Q: An arginine stands at the rim of a largely hydrophobic patch on the target, a ubiquitin-like protease family profile domain-containing protein from Mytilus.

The target sequence, possibly a single domain, is: MNTDTLRCIIGCDQVLSQQVIGIFAADEIPKKIPFFPIAFILNTDDRKQPGSHWLSIYLPSAHKAEFFDSYGHSPSFYSRKLQDVFNINQMTVIHNRKRLQSSYSNTCGYYCIFYLMCRCRKMEMGDIVKDFSHDYDVNDIYVSDLISYIFPSCL

The starting minibinder, 76 residues long, is: MRRLLRRLLRSFFDQLLAGGFNPEDIIEAFKEALRDPEFRRKYQEYAERFDFDPDDEEDIAFFLVLFYFYLLRRRR

Computed backbone of the complex, before any changes:
Amino acid sequence: MNTDTLRCIIGCDQVLSQQVIGIFAADEIPKKIPFFPIAFILNTDDRKQPGSHWLSIYLPSAHKAEFFDSYGHSPSFYSRKLQDVFNINQMTVIHNRKRLQSSYSNTCGYYCIFYLMCRCRKMEMGDIVKDFSHDYDVNDIYVSDLISYIFPSCL
Amino acid sequence: MRRLLRRLLRSFFDQLLAGGFNPEDIIEAFKEALRDPEFRRKYQEYAERFDFDPDDEEDIAFFLVLFYFYLLRRRR
């Protein structure tokens, strides 16, 4: 899933359109956030690499960040830059520890959209993540089918 | 997952109503689509995949929202 597809999907969901401020590389995140809650989608910070991984960030307040990764890694796994953004803003960071996605699929964008659709509708991270299977292939099919079904004009 | 899906679909249903969606038109189109054996197979697949009961009125209402998106997909 590319940036244009993600923008199309966000534009089709009024809840996402109101809360998602953008789709950023790790070094493009605005240093000051003017209101809360907000969300954004983040690319992993390797500007010179062709492989990209999508992450979802939700900021319910000035002092809390929720980092969602379909692989279940922490922000520091991907780069110090990602962790430094949260540290500079003095944010307490939580992240999902449960892996959802298989290593064989490129479905990370589907998970990011699904997560934000739920989270921007006031469902909590733990509740969203706990219902996913430990069978990654089942999860990949579920999220890709659901998002493709809801947003057919973008996919 | 059923609880999460119901909350998502309710939110989309509200958006559709605000945009002029008429449920009676979709119900009629759904009944017509059920005459097609291939659609009935897809309906059964979605019921199992999204863990909804095709005999539960509330689950049928949520499936009609999914069916509306299916119809939009066929137009594009």

How do they meet?

A: Binder helix 1 lies against that arginine, the target's R121, and nearby F114, M117, C118 and M123. Helices 3 and 4 cover the target's Y142, L146, Y149 and I150. These structures and all effects on binding are a prediction model's presumably reasonable guesses, not measurements.

Changes are always in the binder, and each candidate is compared with the baseline, the best design so far. Residues numbered above 76 are the target's; lower numbers are the binder's unless stated otherwise.

Q: What does Q15E/L66V/Y70F do? Q15 hydrogen-bonds to the backbone of target Q14, L66 rests on Y149, and Y70 grazes it.

A: It is predicted to be neutral, so the baseline stays. The binder shifts, V66 still meets Y149, and F70 has no lasting contact. E15 forms a salt bridge with R121 but approaches target D13, so repulsion may offset attraction.

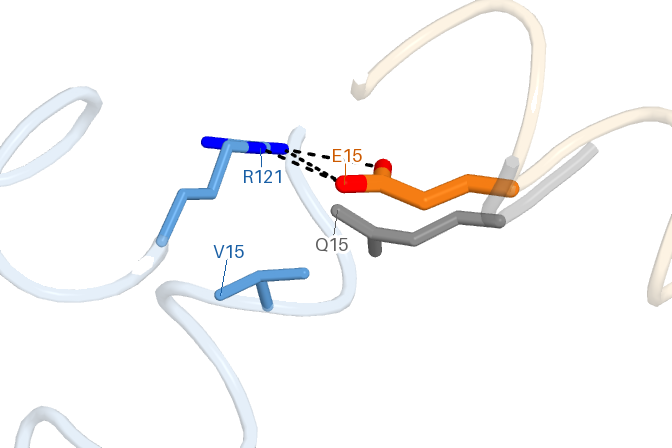
Q15E near target V15 and R121, with the old binder overlaid on the new pose, the old side chain gray, the new one orange and target residues blue. In every panel, a dashed line is a polar contact in that particular model; the description keeps to bonds found in a majority of the models.

Q: And S11D/F50V/L66I? S11 hydrogen-bonds to R121, F50 lies against Y142 and L146, and L66 against Y149.

A: This is predicted to be strongly deleterious. The binder cannot be placed reliably, so there are no contacts to explain the result.

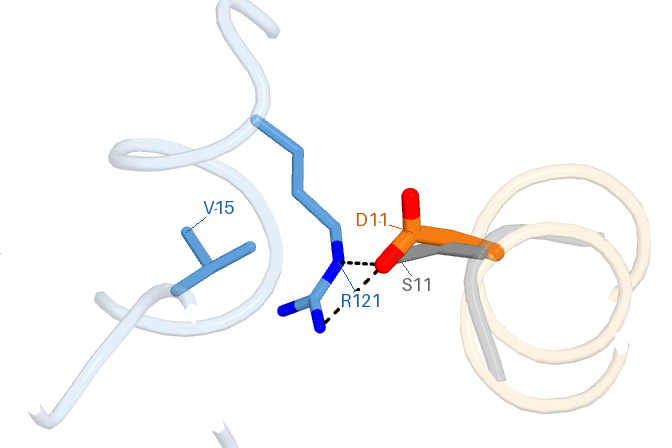
S11D with target V15 and R121.

Q: In L4V/F12L, the old L4 touches M123 and I128, and F12 touches target D13, M117, I150 and F151. What happens?

A: The modelled interface improves, and this becomes the baseline. V4 meets C118, M123 and D131, with a backbone hydrogen bond to D131, while L12 keeps M117 and I150. Smaller side chains may let helix 1 settle better, though neither change is tested alone.

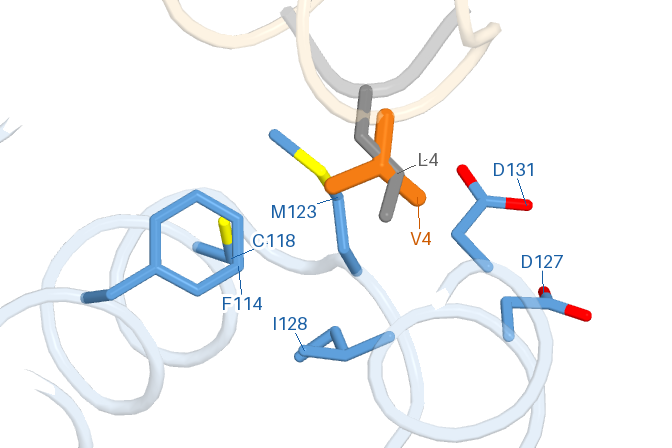
L4V among target F114, C118, M123, I128 and D131.

Q: What about Q15E/Y70F? Q15 now only brushes target D13, Q14, V15 and R121, while Y70 rests on Y149.

A: The pair is predicted to strengthen binding and is carried forward. E15 forms a salt bridge with R121, F70 keeps Y149, and L66 gains L146 and I150. Charge pairing and closer packing could both contribute. The earlier neutral candidate differs at positions 4, 12 and 66, so context seems to matter.

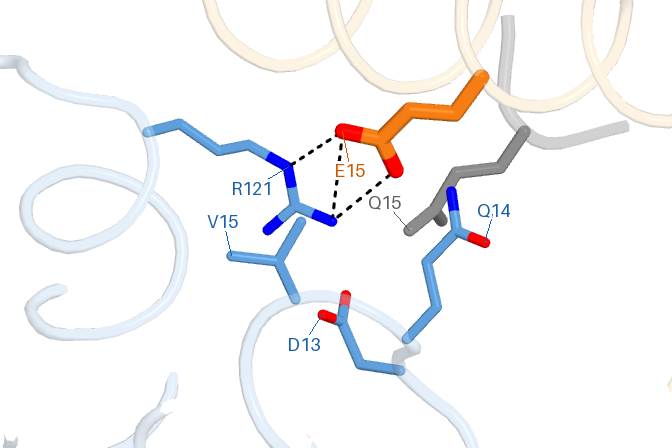
Q15E beside target D13, Q14, V15 and R121.

Q: L5 sits against Y142 and L146, and F63 scarcely reaches Y149. How does L5F/F63L fare?

A: It is predicted to impair binding. F5 keeps the same partners, L63 makes no lasting contact, and L66 loses L146 and I150. The bulkier ring may disturb the packing around L146.

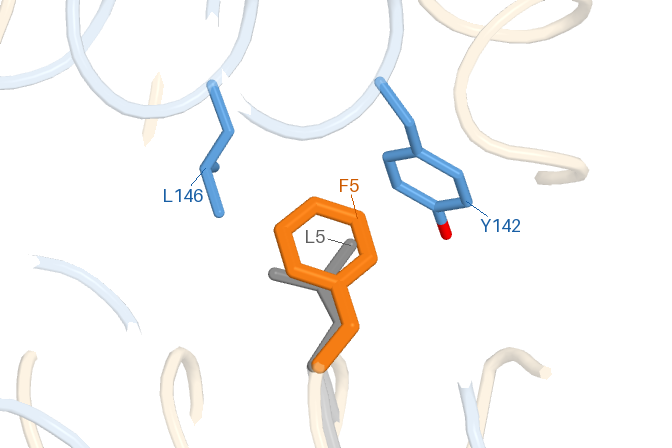
L5F beside target Y142 and L146.

Q: Take F50R/R74P, where F50 covers Y142, D145 and L146, and R74 touches P152.

A: The modelled interface deteriorates sharply. R50 retains only Y142, hydrogen-bonding to its backbone, and P74 loses P152. A charge probably suits this hydrophobic surface poorly, and proline may also distort the end of helix 4.

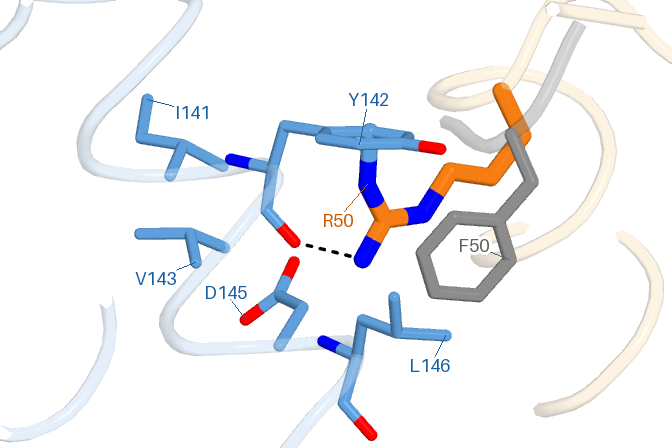
F50R among target I141, Y142, D145 and L146.

Q: What of R7E/F69L/R74K? The old residues touch M123, I150 and P152, respectively.

A: Together they are predicted to be beneficial, giving a new baseline. E7 and K74 keep their partners, L69 only skims I150, and L8 regains M123. Glutamate may suit the neighborhood of the positive R121 and K122, but no single change can take the credit.

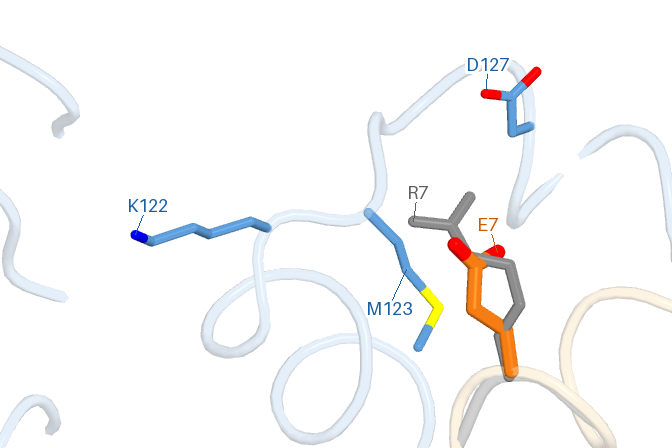
R7E near target K122, M123 and D127.

Q: R2 leans on Y142, and S11 now just grazes R121. What does R2K/S11A do?

A: It is predicted to weaken binding. K2 touches Y142 and D131, hydrogen-bonding to the latter's backbone, and A11 still grazes R121. Arginine's flat end may suit the tyrosine ring better than lysine's amine does.

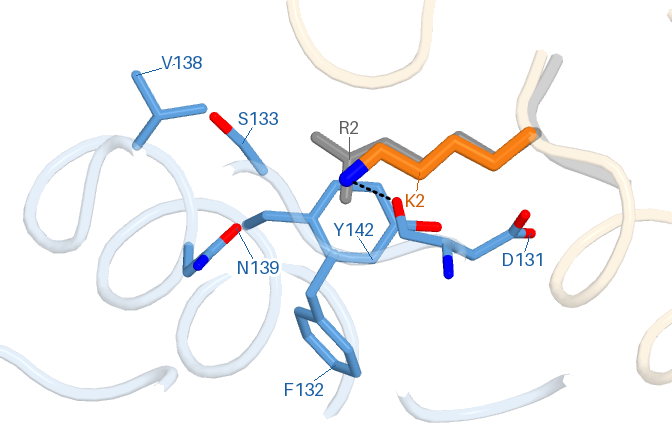
R2K near target D131, F132 and Y142.

Q: And K42V/E45G, at helix 3 positions with no persistent target contact?

A: This candidate is predicted to be deleterious. Neither new residue engages the target, so contacts offer no explanation. Both are poorer helix formers, which might unsettle helix 3.

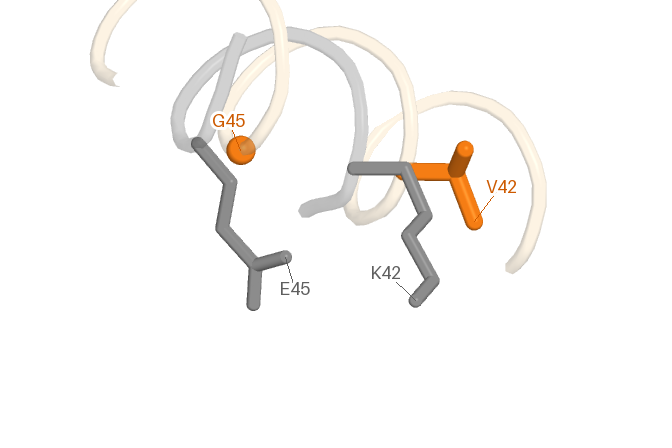
K42V/E45G, with no target residue close enough to draw.

Q: How about E45G/F67L? E45 stays clear of the target, and F67 brushes Y149.

A: The pair is predicted to impair binding severely. Contacts are essentially unchanged, so the cause may lie within the binder, in glycine's flexibility or the loss of an aromatic ring.

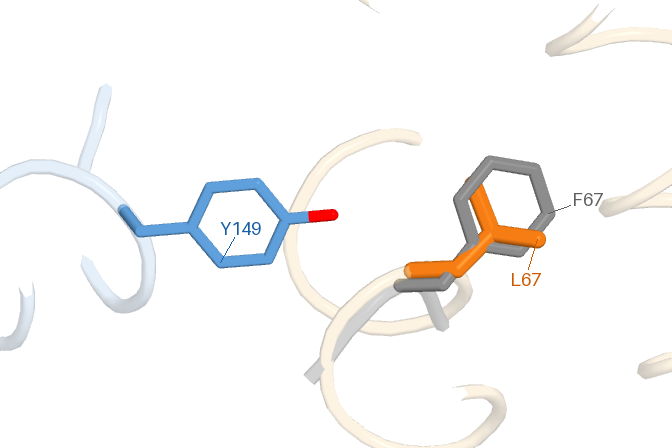
F67L beside target Y149.

Q: R2K/K42V changes the arginine on Y142 and a lysine without a regular partner. What follows?

A: The modelled interface deteriorates greatly. K2 leaves Y142 and hardly reaches D131. V42 now touches Y149, but R49 loses I141 and R73 loses target C12, suggesting a disturbance across the interface.

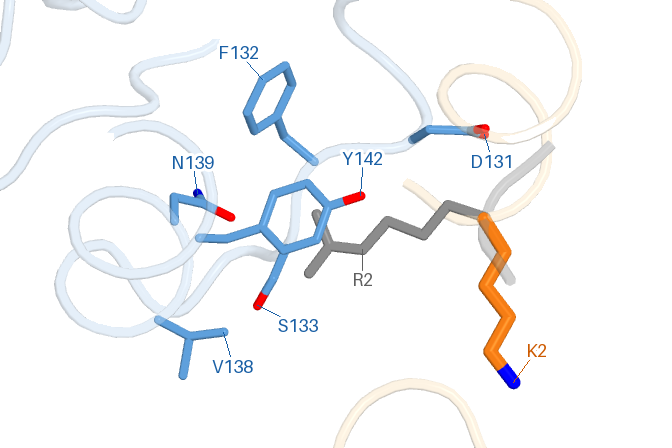
R2K with target D131, V138 and Y142.

Q: What does S11A/K42V give, with S11 skimming R121 and K42 off the interface?

A: It is predicted to weaken binding substantially. A11 still skims R121 and V42 has no stable contact, so the contacts leave this unexplained.

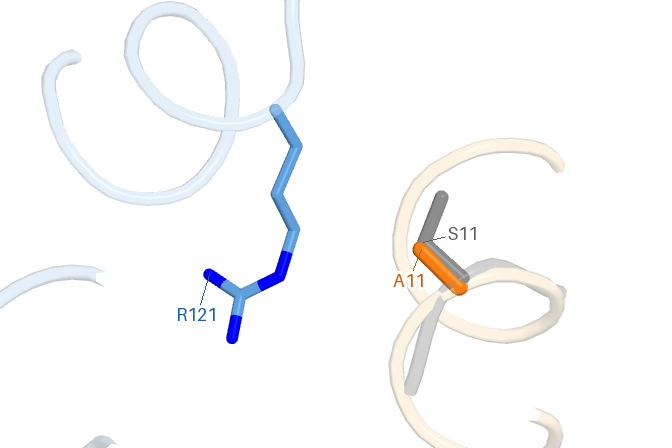
S11A beside target R121.

Q: E7 touches M123, and F50 spans Y142, D145 and L146. What about E7R/F50L?

A: That is predicted to be deleterious. R7 keeps M123 and hydrogen-bonds to the backbone of K122, but L50 reaches only Y142, and R49 loses I141. Leucine probably covers too little surface, although restoring the positive charge at position 7 may also cost something.

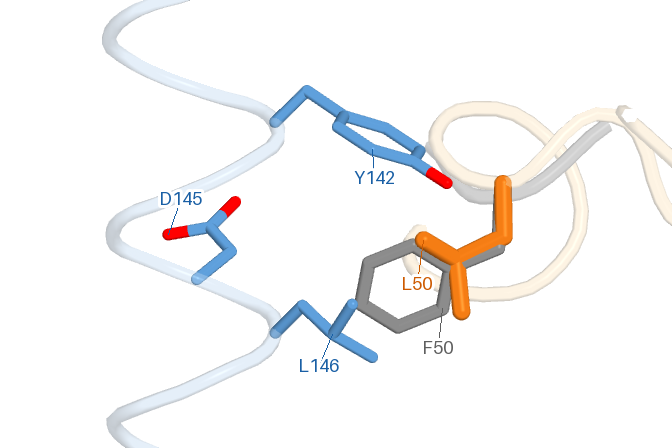
F50L against target Y142, D145 and L146.

Q: And L66F/R76Q? L66 lies on L146 and Y149, while R76 only brushes S153.

A: The modelled interface deteriorates. F66 adds I150 and Q76 still brushes S153, but L8 loses M123. The larger ring may gain its contact at the expense of helix 1's fit.

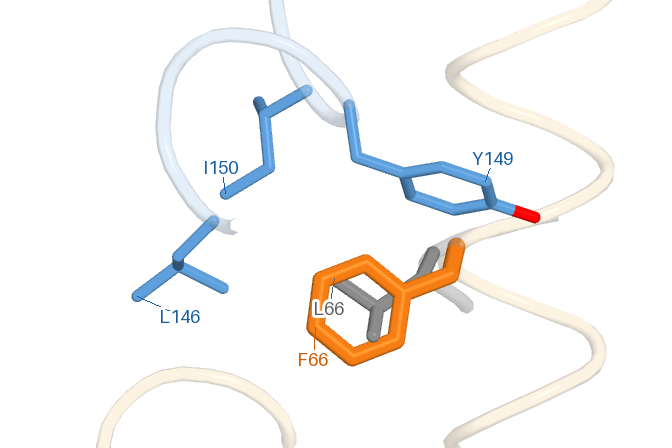
L66F among target L146, Y149 and I150.

Q: R2K/F67L alters the residue resting on Y142 and one grazing Y149. How does it compare?

A: It is predicted to be highly deleterious. K2 trades Y142 for D131, with a hydrogen bond to its backbone, and L67 still grazes Y149. Each change also appears in other unfavorable candidates, so either or both could be responsible.

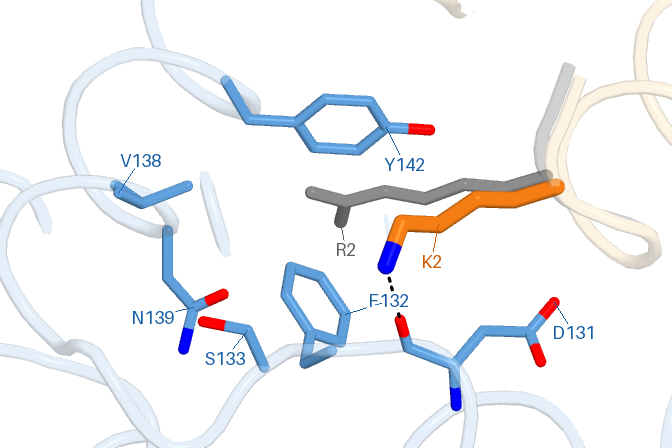
R2K near target D131, S133 and Y142.

Q: L8 nestles among F114, M117, C118, R121 and M123, while L12 lightly touches target D13, M117 and R121. What does L8M/L12R do?

A: It is predicted to impair binding greatly, and no dependable placement emerges. Methionine may fit the hydrophobic patch less well, or R12 may be repelled by R121.

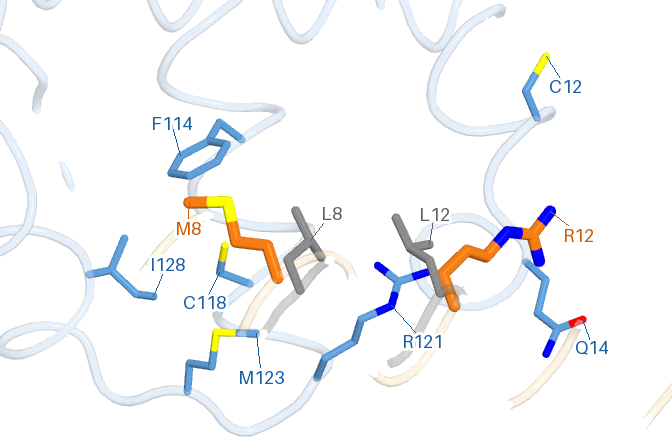
L8M/L12R overlaid on the earlier design's pose, near target F114, C118, R121 and M123.

Q: Consider R49Y/R73H. R49 touches I141 and forms a salt bridge with D145. R73 hydrogen-bonds to the backbones of target C12 and I150, and also contacts F151, P152 and S153.

A: The pair is predicted to weaken binding. Y49 keeps both neighbors without the salt bridge, and H73 keeps the hydrogen bonds but loses P152. Either loss could account for it.

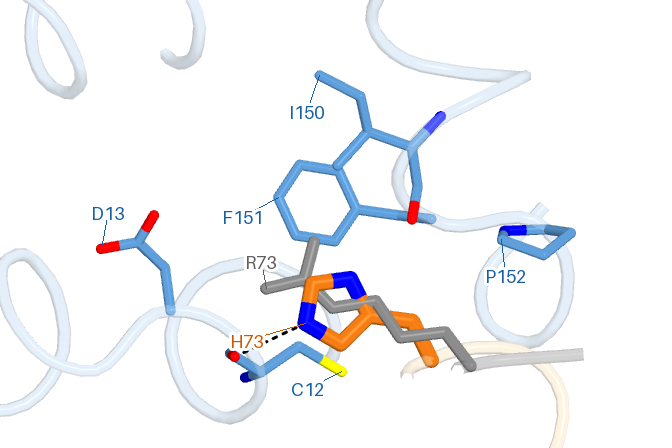
R73H among target C12, I150, F151 and P152.

Q: What about L8A/S11P, with L8 in the patch around M117 and C118, and S11 at the edge of R121?

A: This is predicted to be severely deleterious, leaving the binder's position uncertain. Alanine would probably leave the patch underfilled, and proline could break helix 1.

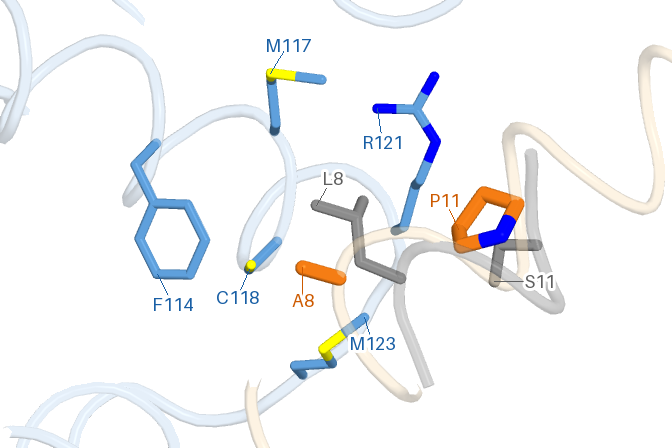
L8A/S11P overlaid on the earlier design's pose, with target F114, M117, C118, R121 and M123.

Q: And S11L/F52M? S11 hardly meets R121, and F52, in a loop, has no regular target partner.

A: The modelled interface deteriorates. L11 now rests against R121 and M52 remains unengaged, while V4 loses C118. Extra bulk at position 11 may nudge helix 1, though the loop change could matter too.

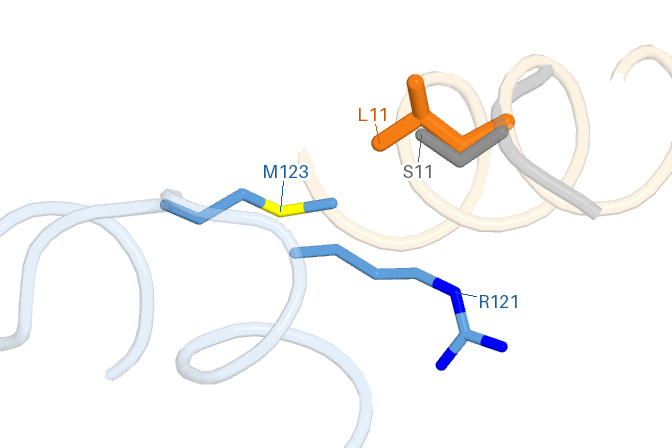
S11L beside target R121 and M123.

Q: Which design comes out best overall?

A: The one carrying L4V/R7E/F12L/Q15E/F69L/Y70F/R74K, which is predicted to improve binding greatly over the start and has a confidently modelled interface.

Its sequence is: MRRVLRELLRSLFDELLAGGFNPEDIIEAFKEALRDPEFRRKYQEYAERFDFDPDDEEDIAFFLVLFYLFLLRKRR

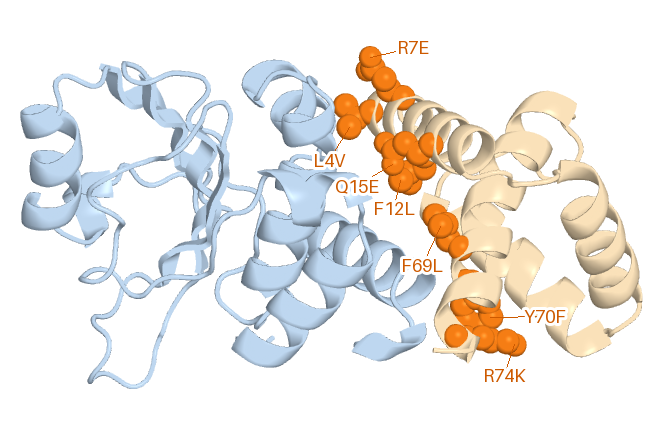
The final complex, with the target pale blue, the binder pale orange and side chains that differ from the start as orange spheres.

Q: What does this target want from a binder?

A: The predictions favor closely sized hydrophobic side chains at the center. On helix 1, these are V4 against F114, C118 and I128, L5 on L146, and L8 in the patch around M117. Helices 3 and 4 supply an aromatic F50 across Y142 and L146, with Y46, L66 and F70 around Y149.

At the rim, they favor complementary charges: E15 for R121 and R49 for D145. Long polar side chains also pack there, with R2 on Y142, E7 on M123 and K74 on P152, while R73 hydrogen-bonds to the target's backbone.

They disfavor candidates with phenylalanine at 5 or 66, smaller residues at 8 or 50, arginine at 12 or 50, or lysine at 2. The same goes for proline or glycine in the helices, and for K42V and F67L, although those two positions have little target contact. These changes all come in combinations, so each individual warning is an inference.